# Mutating a nanobody against an MmcQ/YjbR family DNA-binding protein

The target is a bacterial MmcQ/YjbR family DNA-binding protein.

Target sequence: MDRITVNPLTFADVCALAATLPSVEVGTSYGTPALKVRDKAFARLWEDGTTLVLKVPFAVRDHLLASAPATYFVTDHYLGYPAVLVRLGAANTEELTPLLEEAWRQVAPKRLLQEHERLHGDSKSQPG

Starting nanobody sequence: EVQLVESGGGLVQAGGSLRLSCVASGIIIRNREMAWYRQPPGNERDWVATIRGGSTVYADSVKGRFTVSRDNAKNTLYLQMNSLEPEDTATYYCWDPKNYIWGQGTLVTVSS

Predicted structure:
């Protein structure tokens, strides 16, 4: 606690990063805080209070697990779900911001996706 | 404006080799994390390889056969693919994780 370190991200920091996305609400999922759009969760705080469960496509998860295993992991429970566990103490905002937007895109209604794409262009969407 | 443009795909016989290129604009690729993915026909996109700084990591299915490199002067990422198999048939994409941006893809077809 007394060493000089970069401040670990908290769930409040994650909420601030996601606040720029349309119609994002903070709620609960399985008894812990969650980020939702139209009542669909795309991220939630794990029961330990320091790990984020984040929706990601399986192929992106494979990349994260291979390239940054100190930050990203998966448990047996989540193997079959398109999600990755994020150690917030090891994460940084520059990496997490685009992942949060993609998670939002996976659950956002088509109308919100179309408006968001109009404002920011199509270069961030996956190939068709 | 960030753009990634893949090229070098084509038809190759099994056992052959092919080098793919990804020319980047709007970003500088030196030391930047970049990745290759592929999407087999009718299937979901699979991760192939990632280069991050001086380190590379590969999916098990391509280890020992594929090599990622970059030419910083040309701002270009490469995927050297050797000992190609029909199962390597896919559209190959380069990806910028920091901006979550994909290229348009280049098709590789490996015939038996």

All structures here are computed rather than measured, so every effect on binding is a prediction.

## Trial 1: E33L and K98Y

Two charged binder residues become neutral. E33 in CDR1 rests against target H63 and hydrogen-bonds to target S67, while K98 in CDR3 forms a salt bridge with target E94. Predicted affinity is far lower than for the starting design, which is retained. The variant cannot be placed reliably on the target. Lost polar interactions may be responsible, but the two mutations are not separated.

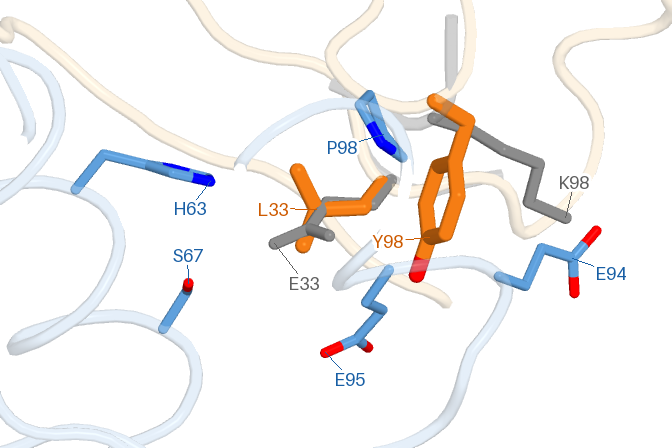
E33L and K98Y overlaid on the earlier pose, with old side chains gray, new ones orange, and target H63, S67, E94, E95 and P98 blue. Only one of the repeated predictions is pictured each time, with dashes for its possible hydrogen bonds; the text follows the consensus of the predictions, so the two can differ.

## Trial 2: I28T

Binder I28, a CDR1 residue with no persistent target contact, becomes the smaller, more polar threonine. The variant ranks higher and becomes the best design so far. T28 makes no lasting contact either, so the interface does not explain the gain.

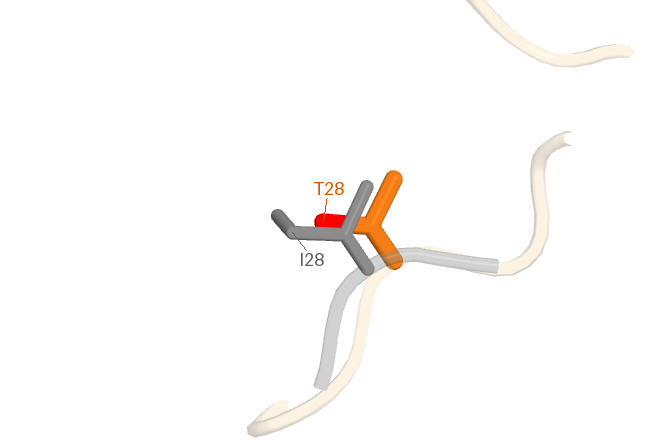
I28T, with no target residue near enough to draw.

## Trial 3: E33D, T50S and Y58S

Three binder side chains shrink. E33 and the CDR2 residue T50 both contact target H63 and S67, while Y58, also in CDR2, has no regular partner. The predicted effect is strongly negative, and the set is dropped. The binding geometry is uncertain, leaving the cause open. Even Y58S could contribute, since an aromatic ring can support the nanobody's own structure.

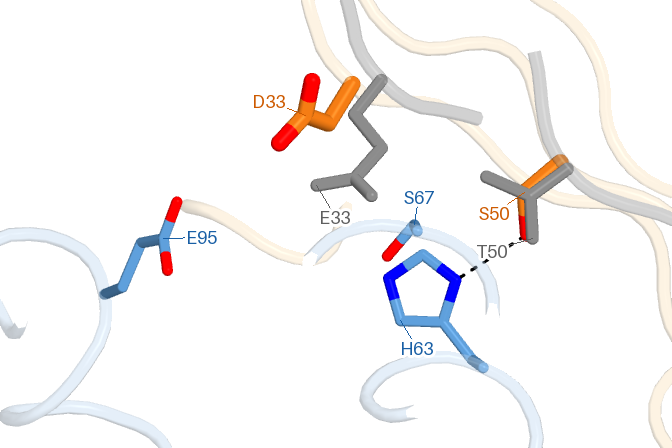
E33D and T50S beside target H63, S67 and E95.

## Trial 4: V57T, P97N and Y100T

Small polar residues enter three binder positions. V57 in CDR2 lies against target A66. In CDR3, P97 grazes target H63 and P98, and Y100 meets target E102. The variant ranks far below the best design so far and is discarded. No dependable complex emerges. Reduced nonpolar contact is a plausible cause, though no single mutation can be blamed.

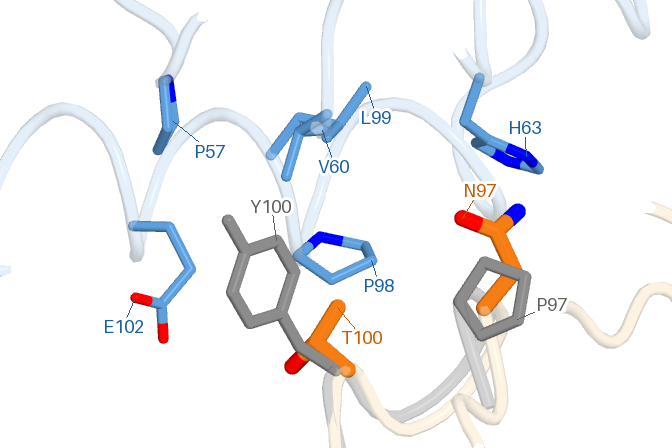
P97N and Y100T overlaid on the earlier pose, near target V60, H63, P98, L99 and E102.

## Trial 5: V57P and P97L

Proline replaces binder V57 next to target A66, and leucine replaces binder P97, which only brushes target H63 and P98. Predicted affinity is far higher, and both mutations are carried forward.

Binder P57 touches target A66 and S67, and binder L97 settles against target E95 and L99. Binder E33 and framework Y37 gain hydrogen bonds to target H63, and Y37 also reaches target V60. Losses include the bond from Y37 to the target A59 backbone and the salt bridge from binder K98 to target E94. Leucine may fill space along the target helix that proline cannot reach, although this trial alone cannot assign the credit.

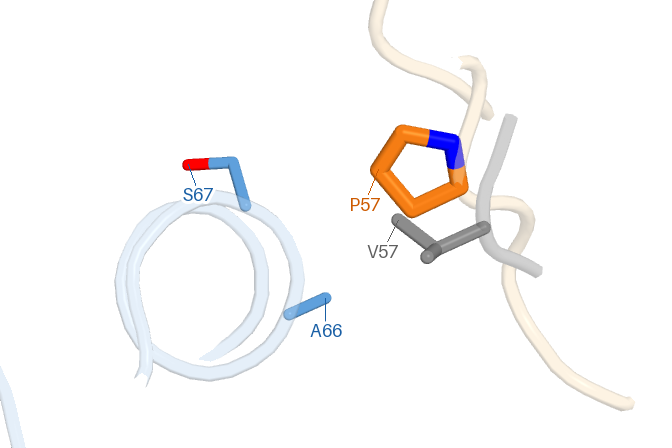
V57P beside target A66 and S67.

## Trial 6: E33L

Binder E33, which now hydrogen-bonds to target H63 and S67 but sits near the like-charged target E95, becomes leucine. The mutation is predicted to diminish binding and is not kept. L33 still touches H63 but forms neither bond. Binder Y37 also loses H63, while binder W95 gains contact with target V60. This polar spot appears to suit an acidic side chain better than a hydrophobic one, despite the nearby negative charge.

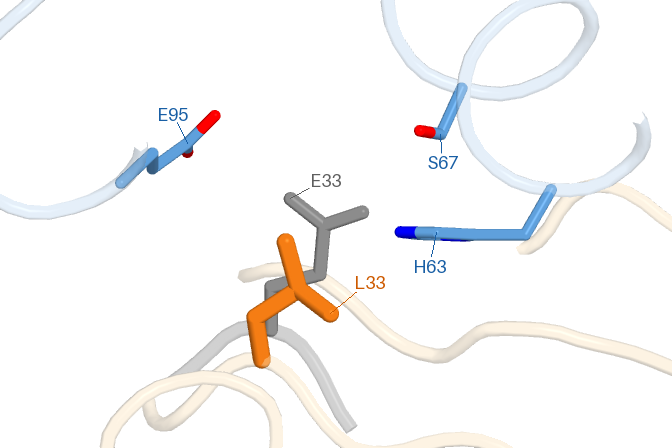
E33L beside target H63, S67 and E95.

## Trial 7: E33G, P57V and Y100G

Glycine replaces binder E33, a partner of target H63 and S67, and binder Y100, which now spans target P98, L99 and E102. Binder P57, beside target A66 and S67, reverts to valine. The combination ranks far lower and is set aside. Its placement is unresolved. Removing two interface side chains and loosening their backbone could account for the loss.

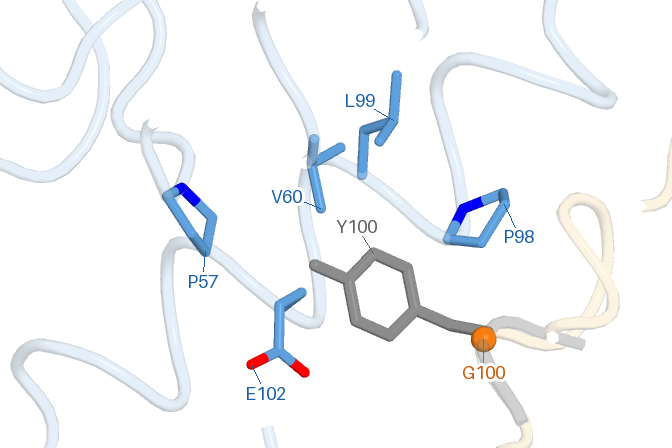
Y100G overlaid on the earlier pose, near target V60, P98, L99 and E102.

## Trial 8: Y100L

Binder Y100, lying across target P98, L99 and E102, is changed on its own to leucine. Predicted affinity is much lower, so tyrosine stays. L100 retains only the contact with P98, and binder E33 no longer presses against target H63. Hydrophobicity alone seems insufficient here: tyrosine's length, flat ring or hydroxyl probably lets it cover more of the helix.

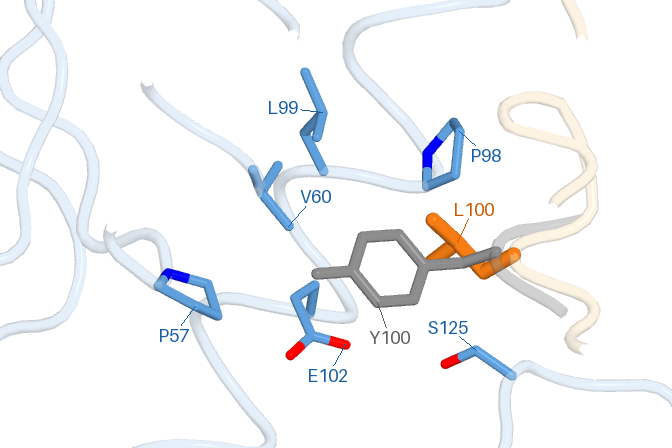
Y100L with target V60, P98, L99, E102 and S125.

## Trial 9: P57M and K98I

Methionine replaces binder P57 at target A66 and S67, and isoleucine replaces binder K98, now only in marginal contact with target E94 and P98. The predicted effect is negative, and neither is adopted. M57 keeps the same partners, and I98 lies against target E94 and E95. The added contact does not explain the decline, though a hydrophobic group may suit two glutamates less well than lysine does.

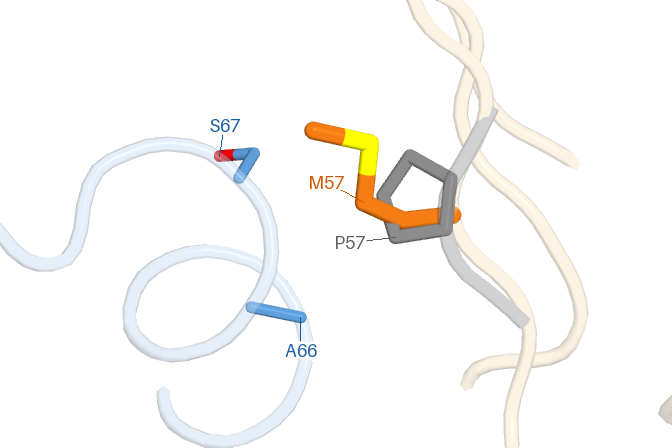
P57M beside target A66 and S67.

## Trial 10: R52Y and Y100F

Binder R52 in CDR2, which touches target S67 and forms a salt bridge with target E95, becomes tyrosine. Binder Y100, over target P98, L99 and E102, loses its hydroxyl. The pair is predicted to diminish binding sharply and is rejected. The modeled complex is unreliable. Tyrosine cannot replace the salt bridge, but the missing hydroxyl at position 100 may also matter.

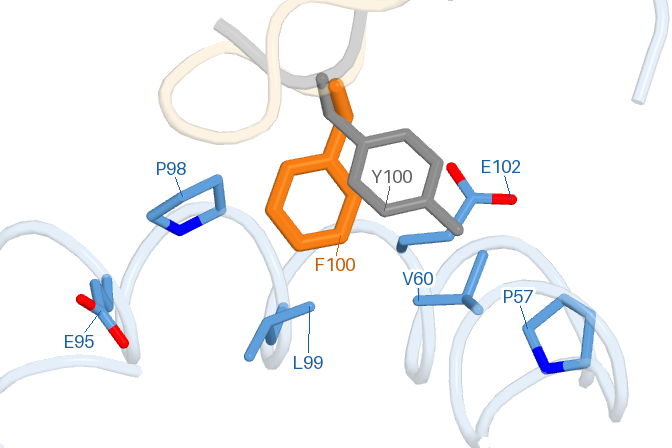
Y100F overlaid on the earlier pose, near target V60, E95, P98, L99 and E102.

## Trial 11: N99D

Binder N99 in CDR3, which just skims target K124, becomes the similarly shaped but charged aspartate. The variant ranks far lower, and asparagine remains. No trustworthy contacts are available to explain this. One possibility is that extra negative charge is unfavorable in a loop facing target E94, E95 and E102.

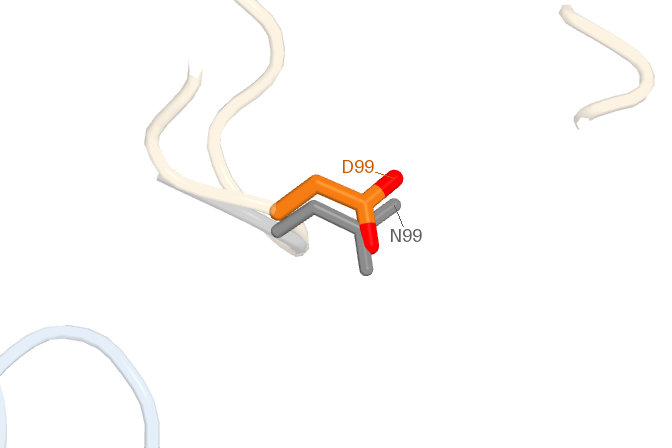
N99D overlaid on the earlier pose, with no target residue near enough to draw.

## Trial 12: N99D and I101P

The same aspartate substitution is paired with proline at binder I101, a CDR3 residue resting on target K124. Predicted affinity falls far below that of the best design so far, and both are dropped. The binding mode is undetermined. Because N99D alone produces a large loss, this trial says little about I101P.

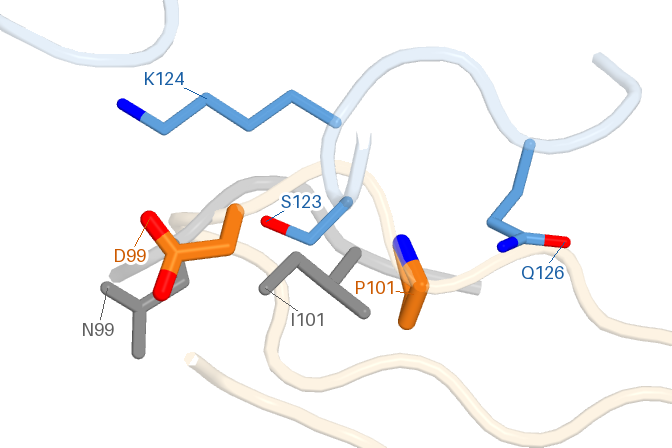
N99D and I101P overlaid on the earlier pose, near target S123, K124 and Q126.

## Trial 13: P57N and Y100H

Asparagine replaces binder P57 at target A66 and S67, and histidine replaces binder Y100 at target P98, L99 and E102. A large negative effect is predicted, so the design is unchanged. The variant finds no well-defined position. Histidine's smaller, more polar ring may cover the helix poorly, but P57N could contribute too.

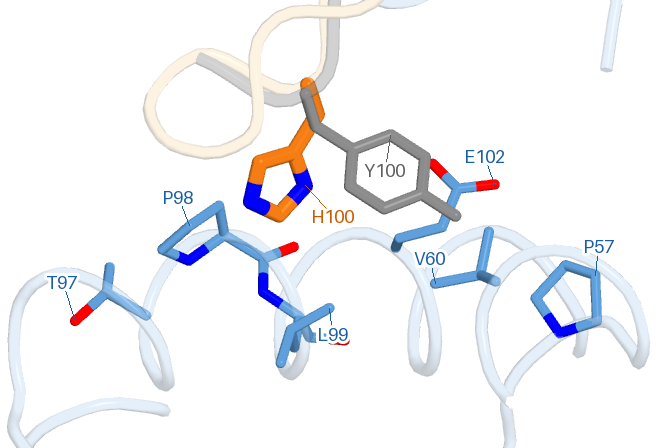
Y100H overlaid on the earlier pose, near target V60, T97, P98, L99 and E102.

## Trial 14: L97Y

Binder L97, seated against target E95 and L99, becomes tyrosine. This variant ranks much lower, and leucine is retained. Its contacts cannot be read with confidence, but the rigid ring may be too bulky for the space leucine occupies.

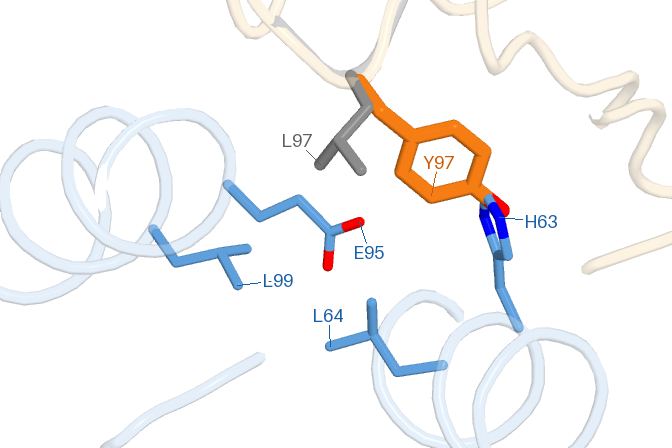
L97Y overlaid on the earlier pose, among target H63, L64, E95 and L99.

## Trial 15: P57V

Binder P57, in contact with target A66 and S67, returns to valine with no accompanying mutation. Predicted affinity is essentially unchanged, and the best design so far keeps proline. Valine touches the same target residues, suggesting that either compact side chain fits. The reversion also points to P97L as the main source of the gain in trial 5.

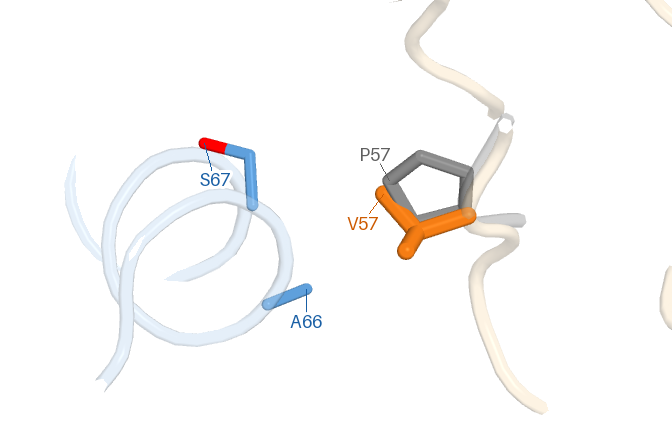
P57V beside target A66 and S67.

## Trial 16: A35P, K98S and Y100F

Binder A35 in CDR1 lightly touches target H63, binder K98 grazes target E94 and P98, and binder Y100 covers target P98, L99 and E102. Mutating all three is predicted to diminish binding greatly, and the set is discarded. The resulting arrangement is uncertain. Proline could distort the strand at position 35, but the lost charge and hydroxyl are also candidates.

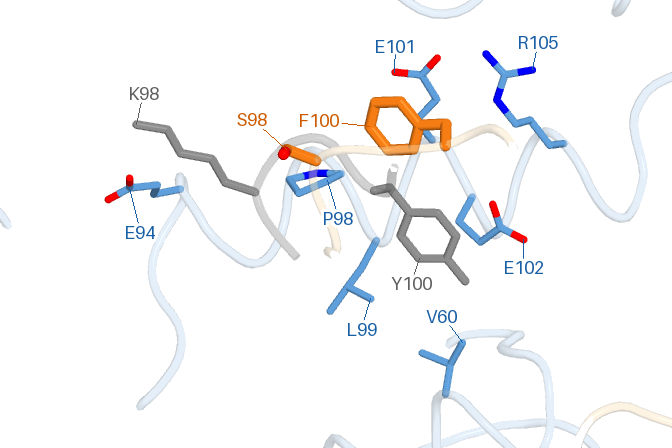
K98S and Y100F with target V60, E94, P98, L99, E102 and R105.

## Trial 17: L97V

Valine, one carbon smaller and branched closer to the backbone, replaces binder L97 against target E95 and L99. Predicted affinity is far lower, so leucine stays. Without a dependable complex the reason is tentative, but valine may fall short of the target surface. Together with the proline and tyrosine results, this suggests a narrow preference for leucine's size and shape.

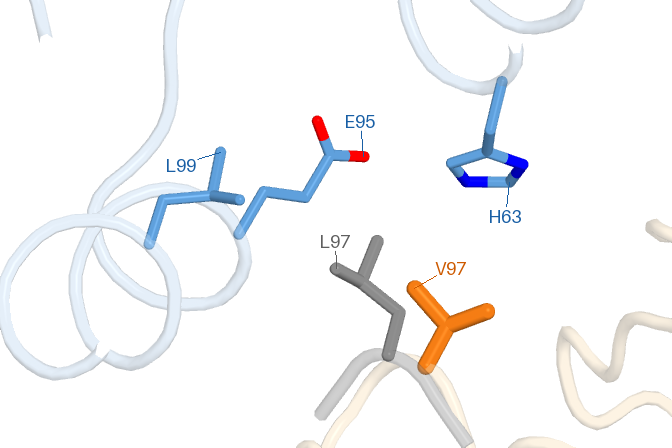
L97V beside target H63, E95 and L99.

## Trial 18: E33D, T50S and T56S

Three binder residues each lose one carbon. E33 hydrogen-bonds to target H63 and S67, T50 both touches and hydrogen-bonds to H63, and T56 in CDR2 has no sustained contact. The set is predicted to boost binding and is carried forward.

Binder S50 keeps only the hydrogen bond to H63. Binder D33 loses both bonds and remains near target E95, and binder Y37 disengages from H63. Meanwhile, binder A35, R52 and W95 gain contacts with target H63, A68 and V60, respectively. Smaller side chains may let their neighbors approach more closely, though no mutation is isolated. E33D and T50S also appear in trial 3, so the opposite outcome may reflect the different third mutation or the presence of binder P57 and L97.

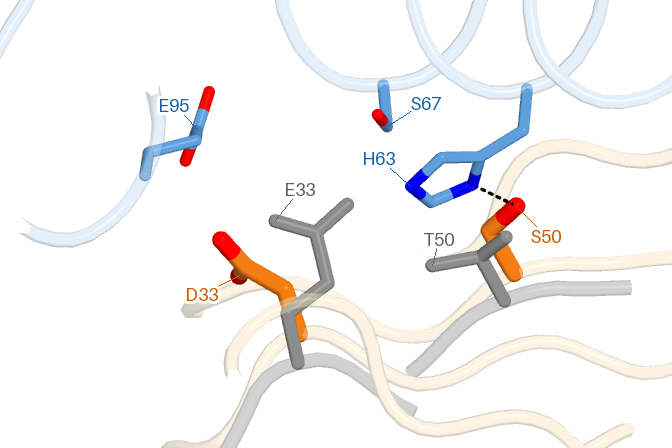
E33D and T50S beside target H63, S67 and E95.

## Trial 19: S50F, P57R and L97T

Phenylalanine replaces binder S50, a hydrogen-bond partner of target H63. Arginine replaces binder P57 at target A66 and S67, and threonine replaces binder L97 at target E95 and L99. The variant ranks far lower and is not adopted. It cannot be positioned with confidence. Crowding at H63 and reduced hydrophobic reach at position 97 are plausible causes, and arginine's role is unknown.

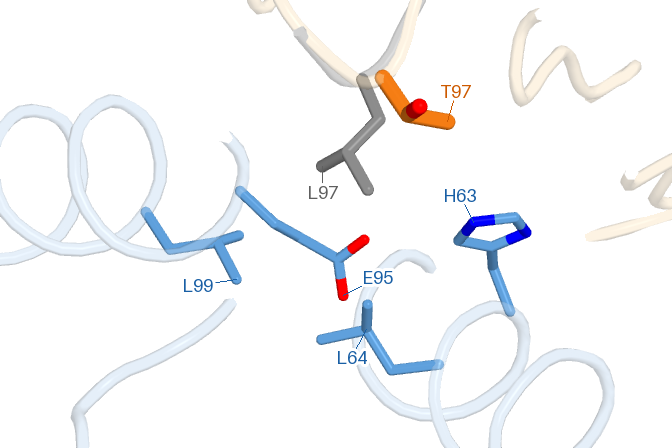
L97T overlaid on the earlier pose, among target H63, L64, E95 and L99.

## Final design: I28T, E33D, T50S, T56S, V57P and P97L

The best design overall comes from trial 18. It ranks far higher than the starting nanobody, and its interface is modeled with confidence.

Final sequence: EVQLVESGGGLVQAGGSLRLSCVASGITIRNRDMAWYRQPPGNERDWVASIRGGSSPYADSVKGRFTVSRDNAKNTLYLQMNSLEPEDTATYYCWDLKNYIWGQGTLVTVSS

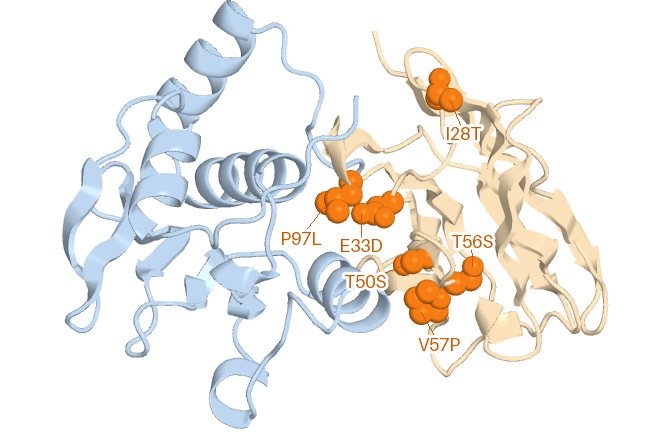
The final complex, with the target pale blue, the binder pale orange and side chains that differ from the start as orange spheres.

## What the predictions favor

The clearest predicted preferences lie in CDR3, facing the target helix that carries E95, L99 and E102. Binder position 97 favors leucine over proline, valine or tyrosine. Position 100 favors tyrosine, which in the final model meets target V60, L99 and E102. Every variant replacing it ranks far lower, although only leucine is tested alone.

A second patch centers on target H63, which is surrounded by binder A35, W47 and W95 and hydrogen-bonded by binder S50. Here the predictions favor small polar residues at binder positions 33 and 50, adopted together with T56S. Binder R52 supplies a positive charge for target E95, and proline or valine serves equally at position 57. Among the binder's framework residues, Y37 covers target A59 and V60, while R45, Y93 and W102 meet target P127. These four, like W47 and W95, are never varied.

The predictions argue against leucine at binder positions 33 and 100, aspartate at 99, and shortening or enlarging L97. Evidence against removing R52, adding bulk at 50 or placing proline at 35 comes only from combined mutations. Threonine at binder position 28 is favored for reasons the contacts do not reveal.